# Fitting a nanobody to threonylcarbamoyl-AMP synthase

A tryptophan, set beside a proline in a loop, marks one edge of a mostly helical site on threonylcarbamoyl-AMP synthase from Gammaproteobacteria. Every structure and outcome described here is a computed prediction, untested by experiment.

Target sequence: MGNLELNTAIDFLNQGKLVAYPTEAVWGIGCDPFNQSAVRKILAIKQRPAKKGLILVAADISQISDLVSSLTLAQLELLNSTWPGPTTWLIPDERDLYPAWVKGEHASIAIRVSAHPLIQSLCERFGRPIVSTSANASGQTEIRSQSMVEQQFADNIDYILPGHIGEQRSPSQIRDLISGDILR

Starting nanobody: EVQLVESGGGVVQPGGSLRLSCAASGFTFSKSAMSWVRQAPGKGPEWVSSISSKRDFTLYADSVKGRFTISRDNSKNTLYLQMNSLRPEDTALYYCARDKKGRFIPKDLEDALHSSQGTLVTVSS

This is the structural model for those sequences.
């Protein structure tokens, strides 16, 4: 993956535009989570109610340092036992560091520190977490190839970052940090 | 070949200070989170502190918080640990470490013990 493609993706993210990119298991769609118009476009493409919220992906824990700084060491060790990796954690956002249009009706933010090298580079270059949701409409099969993303989303997505999905066979596990419950 | 060389240990009295250094080579230091791990005589290894690759996030074990400061100089591929208000229980062999899988807190602390010789800190009255 060359610097030109990553820089192009970053330019689109900074303009509040949508980028498709490969993830650990499937192709995903992302945007700047702090750009409400971009998030609304993703929700419209997905036919997803805003109340359900969206997942964020980060390159490393330092990108969410303000969120995790109030956690106990035991809670941080729990996150660390799965990150970087394919686990999404619901972390309380008591100080409202993340926008309501990302969290939906929830008080927690859903976030993952990814082990996928392309996602790490994308988030590192962007400088903060990016929205991550599967590249498919609600109720449709997840997309596992770049050509299918191009076929189905050419009119809805501003840039498709070239690459290959990772080795995971299913989407990330979702766990609640407070209860410990596995939700997915 | 990855090499981590610790230095700066010594004998100090309780309440004293020391600054440890770790010279790193054989990997991209500026893109790696780094940690200090210590092993006291007769005990298993204990994680002490970690710092992110860009120096903007640090974490400390409760036993050292407020007394120790981790830092790094990416231009010199060097990790540091400033240790103030030293106590006898800080006596240990100190190792710098990175996690093979990129975890911020290393999971297998025993890897640090096999990766380098460490530097000995002795705090005695």
């Amino acid at each position: 993956m060359g610097n030109l493609e990553l820089n192009t993706a970053i330019d689109f993210l900074n303009q509040g535009k949508l980028v498709a990119y490969p993830t650990e298991a499937v192709w995903g769609i992302g945007c700047d989570p702090f750009n409400q118009s971009a998030v609304r476009k993703i929700l419209a493409i997905k036919q997803r109610p805003a109340k359900k919220g969206l997942i964020l992906v980060a390159a490393d824990i330092s990108q969410i340092s303000d969120l995790v700084s109030s956690l106990t060491l035991a809670q941080l060790e729990l996150l660390n036992s799965t990150w970087p990796g394919p686990t999404t954690w619901l972390i309380p956002d008591e100080r409202d560091l993340y926008p309501a249009w990302v969290k939906g009706e929830h008080a927690s933010i859903a976030i993952r520190v990814s082990a996928h090298p392309l996602i790490q580079s994308l988030c590192e270059r962007f400088g903060r977490p990016i929205v991550s949701t599967s590249a498919n409409a609600s109720g449709q099969t997840e997309i596992r190839s770049q050509s299918m993303v191009e076929q189905q989303f050419a009119d809805n997505i501003d840039y498709i970052l070239p690459g290959h999905i990772g080795e995971q066979r299913s989407p990330s596990q979702i766990r609640d940090l407070i209860s410990g419950d596995i939700l997915r | 070949e990855v090499q981590l060389v610790e230095s700066g240990g010594g004998v100090v009295q309780p309440g004293g200070s020391l600054r440890l250094s770790c010279a790193a080579s054989g990997f991209t230091f500026s893109k790696s989170a780094m940690s200090w791990v210590r092993q006291a005589p007769g005990k298993g290894p204990e994680w002490v502190s970690s710092i992110s690759s860009k120096r903007d996030f640090t974490l400390y074990a409760d036993s050292v918080k407020g007394r120790f400061t981790i830092s790094r100089d990416n231009s010199k591929n060097t990790l540091y640990l400033q240790m103030n208000s030293l106590r006898p229980e800080d006596t240990a062999l100190y190792y710098c470490a990175r996690d093979k899988k990129g975890r911020f807190i290393p999971k297998d602390l025993e890897d640090a013990l096999h990766s380098s010789q460490g530097t000995l800190v002795t705090v005695s009255s």

Numbering is sequential along each chain. At the start, the binder's Trp47 and Leu59 rest against target Leu73, with Leu59 also reaching Leu76. Phe57, in the binder's CDR2 loop, covers target Ile61, Ser62, Ser65 and Val68. In CDR3, Phe104 meets target Ile61, and both it and Ile105 make backbone hydrogen bonds to target Asn80.

All changes are in the binder. Each candidate is compared with its parent, the best design so far, and its changes are kept only if it comes out ahead.

## The binding loops and the target's serines

What happens with proline in place of Lys100 and isoleucine in place of both Phe104 and Leu113?

The candidate comes out behind in the prediction. It has no reliable placement on the target, so contacts cannot explain the loss. Of the replaced residues, only Phe104 has steady partners in the parent.

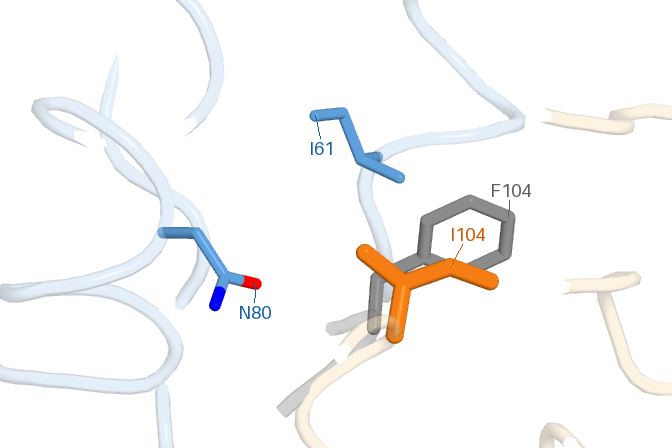
Isoleucine (orange) in place of Phe104 (gray), laid onto the parent's pose, with target Ile61 and Asn80 (blue). Only one of the repeated predictions is pictured each time, with dashes for its possible hydrogen bonds; the discussion ignores those that don't recur across predictions.

What about arginine in place of Lys54, asparagine in place of Asp56 and leucine in place of Phe57?

The modelled interface improves greatly, and this becomes the parent. Where Asp56 only grazes target Ser62, Asn56 hydrogen-bonds to its backbone and to Ser65. An amide can donate hydrogen bonds that a carboxylate cannot, which may suit this patch. Arg54 and the unchanged Ser52 settle against target Ser62, while Leu57 meets Ile61, Val68 and Ser69. No change can take the credit alone.

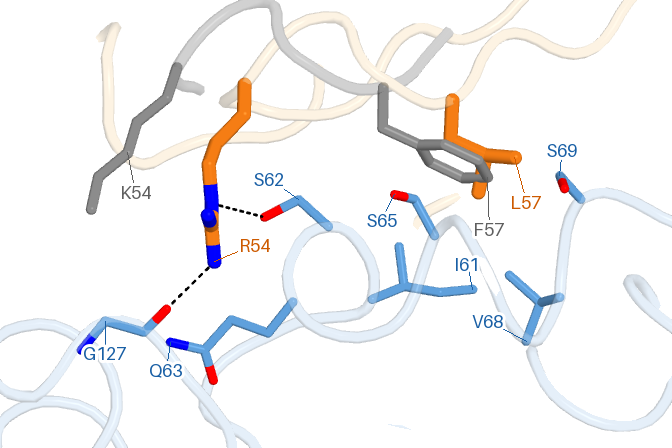
Leucine in place of Phe57 and arginine in place of Lys54, with target residues including Ile61, Ser62 and Val68.

How does the binder fare with aspartate in place of Asn56 and proline in place of Lys100?

It is a far poorer predicted binder. Asp56 keeps the hydrogen bond to target Ser65 but loses the one to the Ser62 backbone. That loss is a plausible cause, although Pro100, with no steady contact, could act through loop shape.

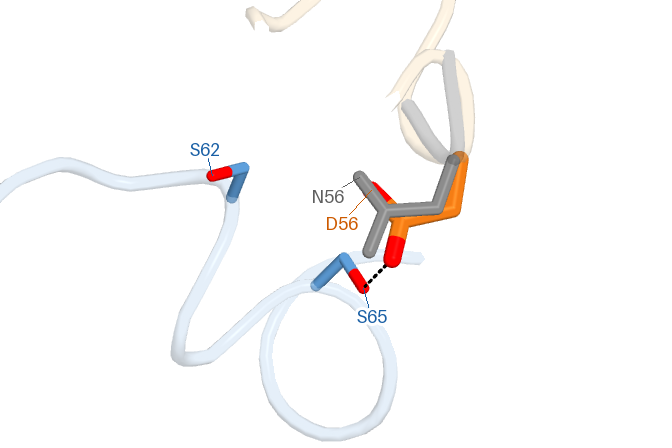
Aspartate in place of Asn56, with target Ser62 and Ser65.

What follows from glutamine in place of Asn56 and asparagine in place of Phe104?

The pair is predicted to weaken binding sharply, and the binder's position becomes uncertain. Glutamine may hold its amide too far out for the serines, and asparagine offers target Ile61 little hydrophobic surface.

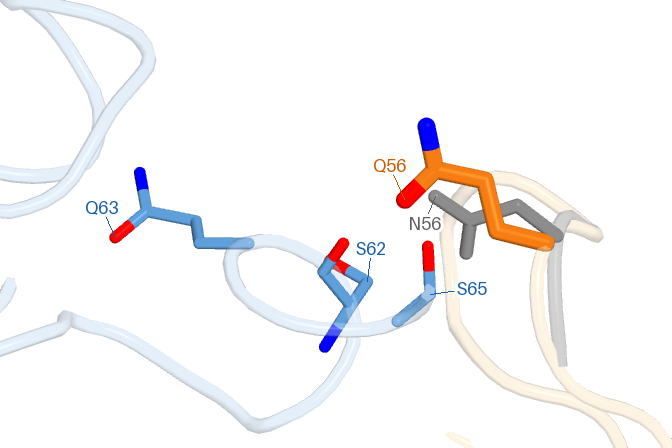
Glutamine in place of Asn56, laid onto the parent's pose, with target Ser62, Gln63 and Ser65.

And aspartate in place of both Asn56 and Gly102, with leucine in place of Phe104?

This candidate comes out far behind in the prediction, without a dependable docking arrangement. Losing the Asn56 amide could matter, as could putting a charge where glycine skims target Pro84.

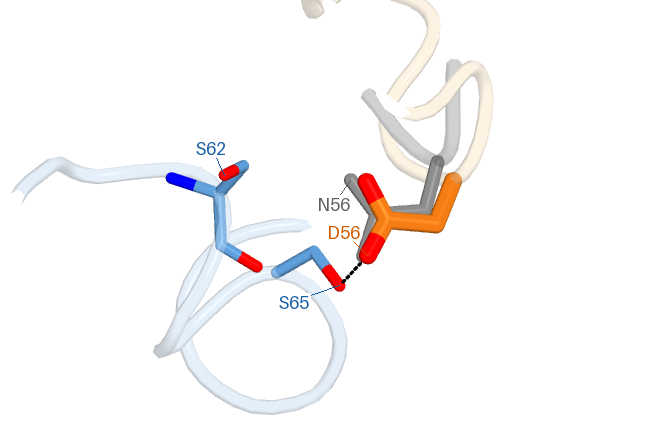
Aspartate in place of Asn56, beside target Ser62 and Ser65.

## Around target Ile61, Leu76 and Asn80

What does leucine do in place of both Phe104 and Lys107?

It gives a better predicted binder, and both changes carry forward. Leu104 preserves the contact with target Ile61 and the backbone bond to Asn80. Leu107 reaches target Ser81, whereas lysine has no steady partner. This added contact may help, even as CDR2 loses some packing around target Ser62.

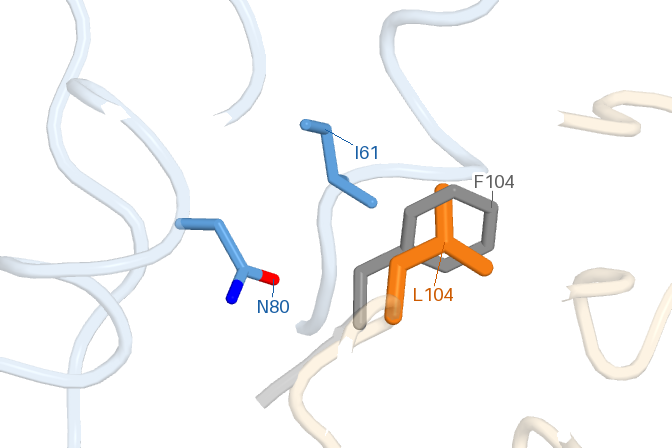
Leucine in place of Phe104, with target Ile61 and Asn80.

What comes of valine in place of Leu59, with leucine in place of both Lys101 and Ile105?

The modelled interface deteriorates badly. The shorter Val59 scarcely reaches target Leu76, and Leu101 largely gives up lysine's contact with Pro84. Leu105 spreads onto target Leu76 and Glu77, and binder Arg103 gains contact with Trp83, but the extra packing apparently does not compensate.

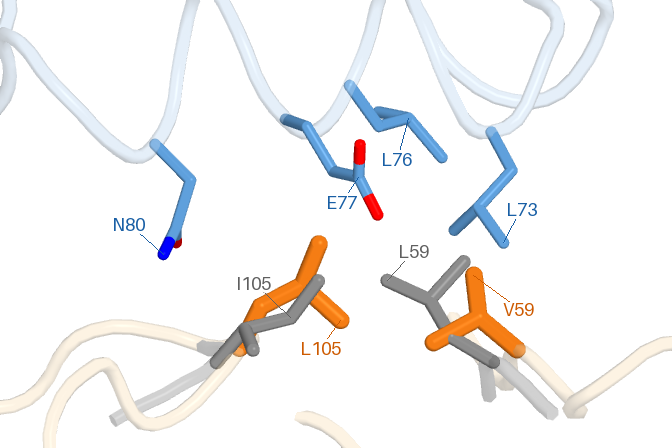
Leucine in place of Ile105 and valine in place of Leu59, with target Leu73, Leu76, Glu77 and Asn80.

How about lysine in place of Arg54, with phenylalanine in place of both Leu57 and Leu104?

The prediction is about level, so the parent stays. In this parent, Arg54 forms a salt bridge with target Asp60 and a hydrogen bond to Ser62; lysine merely rests against Ser62. Leu107 also leaves target Ser81. Gains may offset these losses: Phe57 reaches target Leu76, and binder Ser53 hydrogen-bonds to Asp60.

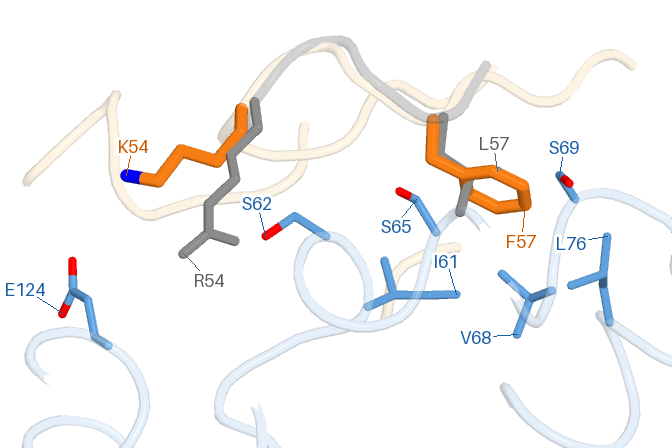
Phenylalanine in place of Leu57 and lysine in place of Arg54, with target residues including Ile61, Ser62, Val68 and Leu76.

## From the serine patch to the tryptophan loop

What is the effect of threonine in place of Ser52 and leucine in place of Arg103?

Together they are predicted to weaken binding greatly, leaving no trustworthy pose. In the parent, Ser52 only brushes target Ser62, and Arg103 lightly meets Asn80, Trp83 and Pro84. Such faint contacts do not explain so large a loss.

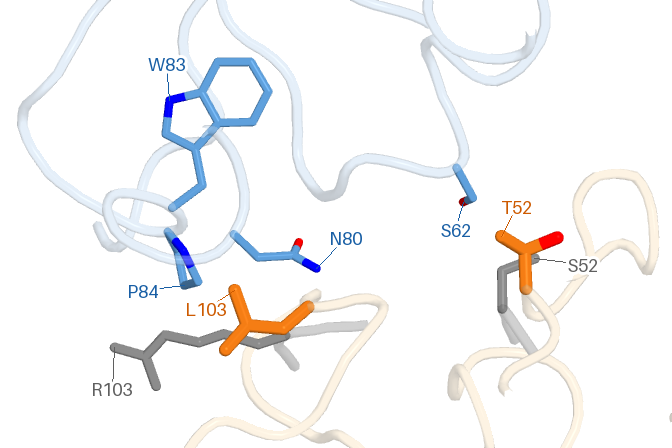
Leucine in place of Arg103 and threonine in place of Ser52, with target Ser62, Asn80, Trp83 and Pro84.

Where does glutamine in place of Asn56, with tyrosine in place of Lys101, leave the design?

It ends up far behind in the prediction, and its placement is again unresolved. The longer amide may fit the serines poorly, or the tyrosine ring may fail to reproduce lysine's fit against target Pro84.

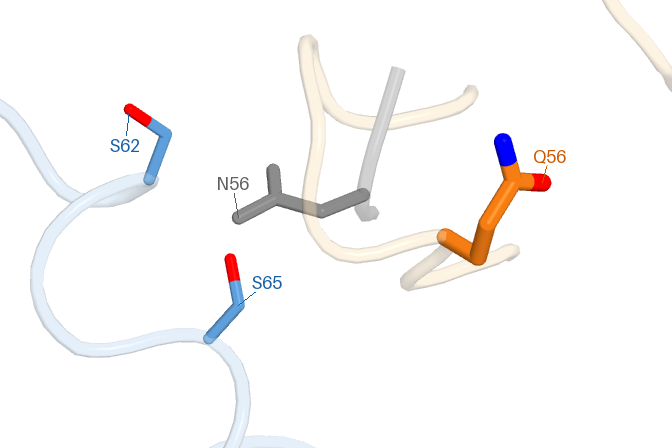
Glutamine in place of Asn56, with target Ser62 and Ser65.

What if aspartate stands in place of Asn56, and phenylalanine in place of both Leu57 and Leu104?

The result is a poorer predicted binder. Asp56 loses the hydrogen bonds to target Ser62 and Ser65, while Phe57 adds contact with Ser65 and Leu76. Both phenylalanines also appear in the candidate that comes out level, so aspartate is the likelier cause.

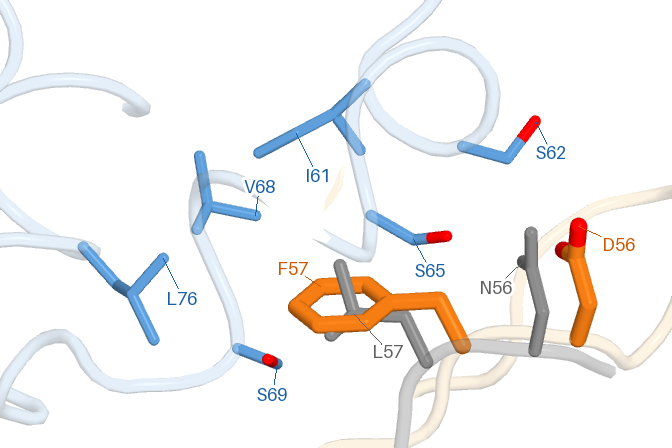
Phenylalanine in place of Leu57 and aspartate in place of Asn56, with target residues including Ser62, Ser65, Val68 and Leu76.

How do proline in place of Lys100, asparagine in place of Gly102 and isoleucine in place of Leu104 fare?

They are predicted to strengthen binding, and this candidate becomes the parent. Contacts do not show why. Pro100 and Asn102 have no steady partners, Ile104 keeps target Ile61 and Asn80, and packing against Leu76 and Ser81 is lost elsewhere. Adding proline and removing glycine might stiffen CDR3 usefully. However, Pro100 and Ile104 both occur in earlier losses, so any benefit may depend on the surrounding sequence.

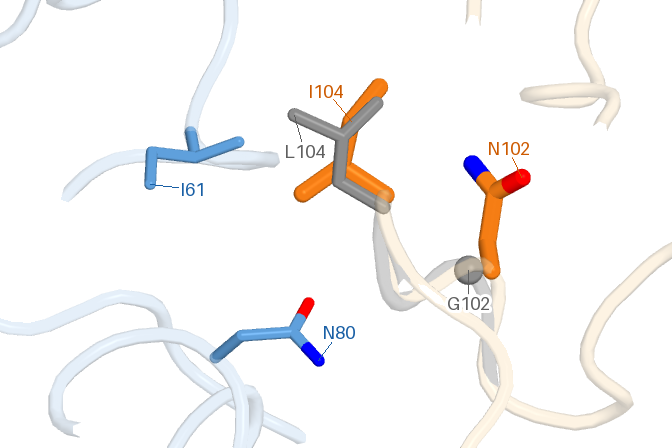
Isoleucine in place of Leu104 and asparagine in place of Gly102, with target Ile61 and Asn80.

What happens with threonine in place of Arg54 and phenylalanine in place of Lys101?

The modelled interface deteriorates sharply. Short, neutral threonine loses the salt bridge to target Asp60 and the hydrogen bond to Ser62. Phe101 still lies against target Pro84, which points suspicion toward position 54, though both changes remove a positive charge.

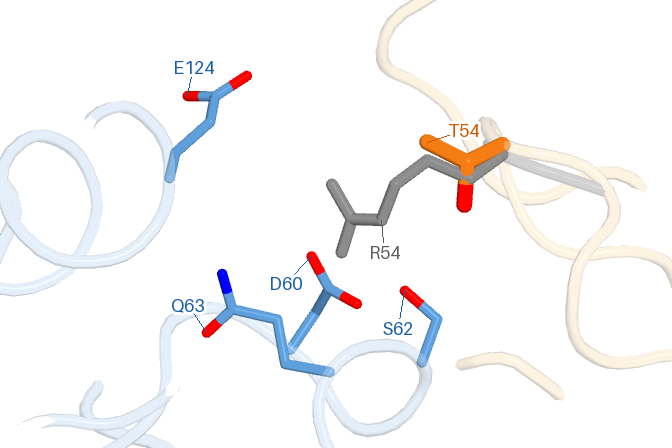
Threonine in place of Arg54, with target Asp60, Ser62, Gln63 and Glu124.

## Along the target's helices

What about aspartate in place of Asn56, phenylalanine in place of Leu57 and leucine in place of Ile104?

This is a much poorer predicted binder. Leu104 keeps the same partners, and Phe57 extends from target Val68 onto Ser65 and Ser69. Asp56 again forfeits hydrogen bonding to the serines, which broader packing seems unable to replace.

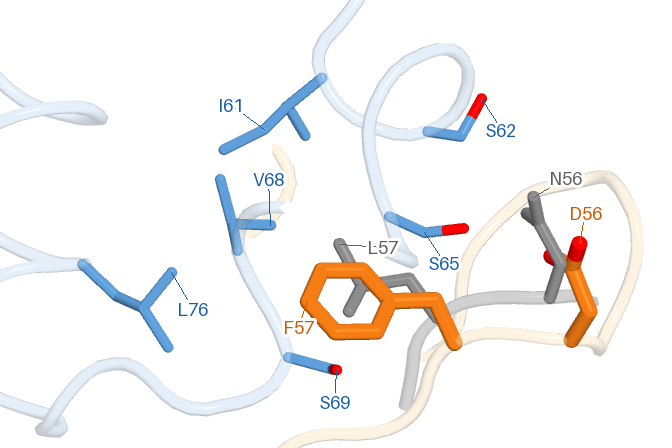
Phenylalanine in place of Leu57 and aspartate in place of Asn56, with target residues including Ser62, Ser65, Val68 and Ser69.

What comes of glycine in place of Lys101, leucine in place of Ile105 and asparagine in place of Asp108?

The candidate falls far behind in the prediction. Gly101 has no side chain to lay against target Pro84 and may loosen the loop. Leu105 gains packing with target Leu73, Leu76, Glu77 and Asn80, while position 108 has no steady contact either way. Both candidates with Leu105 also lose Lys101, so those effects cannot be separated.

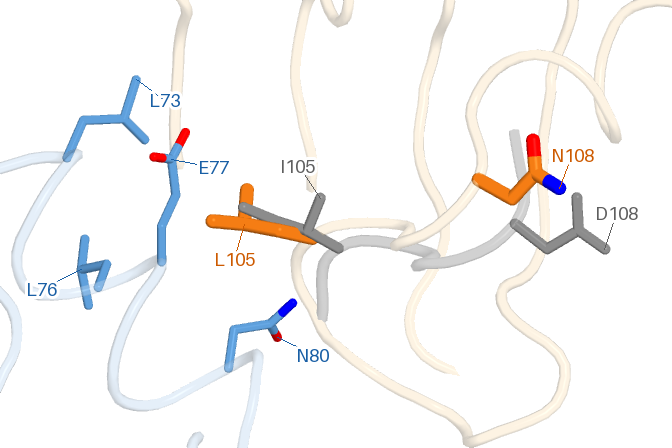
Leucine in place of Ile105 and asparagine in place of Asp108, with target Leu73, Leu76, Glu77 and Asn80.

## The whole interface

The best design carries Arg54, Asn56, Leu57, Pro100, Asn102, Ile104 and Leu107. It is a far better predicted binder than the start, with a confidently modelled interface.

Its sequence: EVQLVESGGGVVQPGGSLRLSCAASGFTFSKSAMSWVRQAPGKGPEWVSSISSRRNLTLYADSVKGRFTISRDNSKNTLYLQMNSLRPEDTALYYCARDPKNRIIPLDLEDALHSSQGTLVTVSS

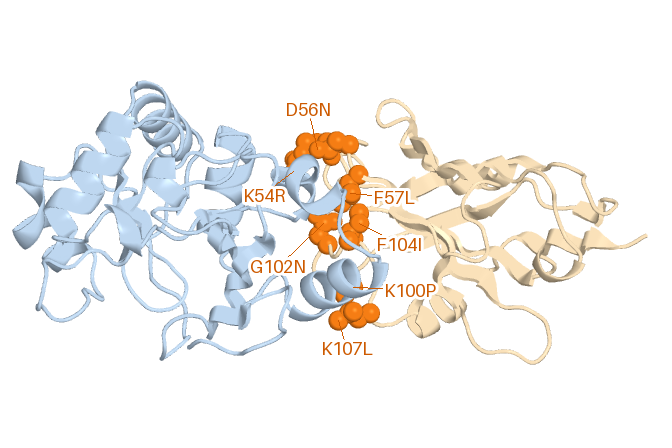
The final complex, with the target pale blue, the binder pale orange and side chains that differ from the start as orange spheres.

What does this target want from a binder?

In CDR2, the predictions favor precise polar contacts: arginine at 54 for target Asp60 and Ser62, and asparagine at 56 for the Ser62 backbone and Ser65. Hydrophobic support comes from binder Leu57 on Val68 and Trp47 on Leu73.

In CDR3, they favor a hydrophobic side chain at 104 against target Ile61, with backbone hydrogen bonds from 104 and 105 to Asn80. Binder Lys101 lies against Pro84, and Arg103 hydrogen-bonds to the target backbone at Asn80 and Trp83.

The predictions argue against aspartate or glutamine at 56, threonine at 54, a polar residue at 104, and replacing Lys101 or Arg103, although each is tested only alongside other changes. Extra hydrophobic contact does not appear to make up for lost hydrogen bonds at the target's serines.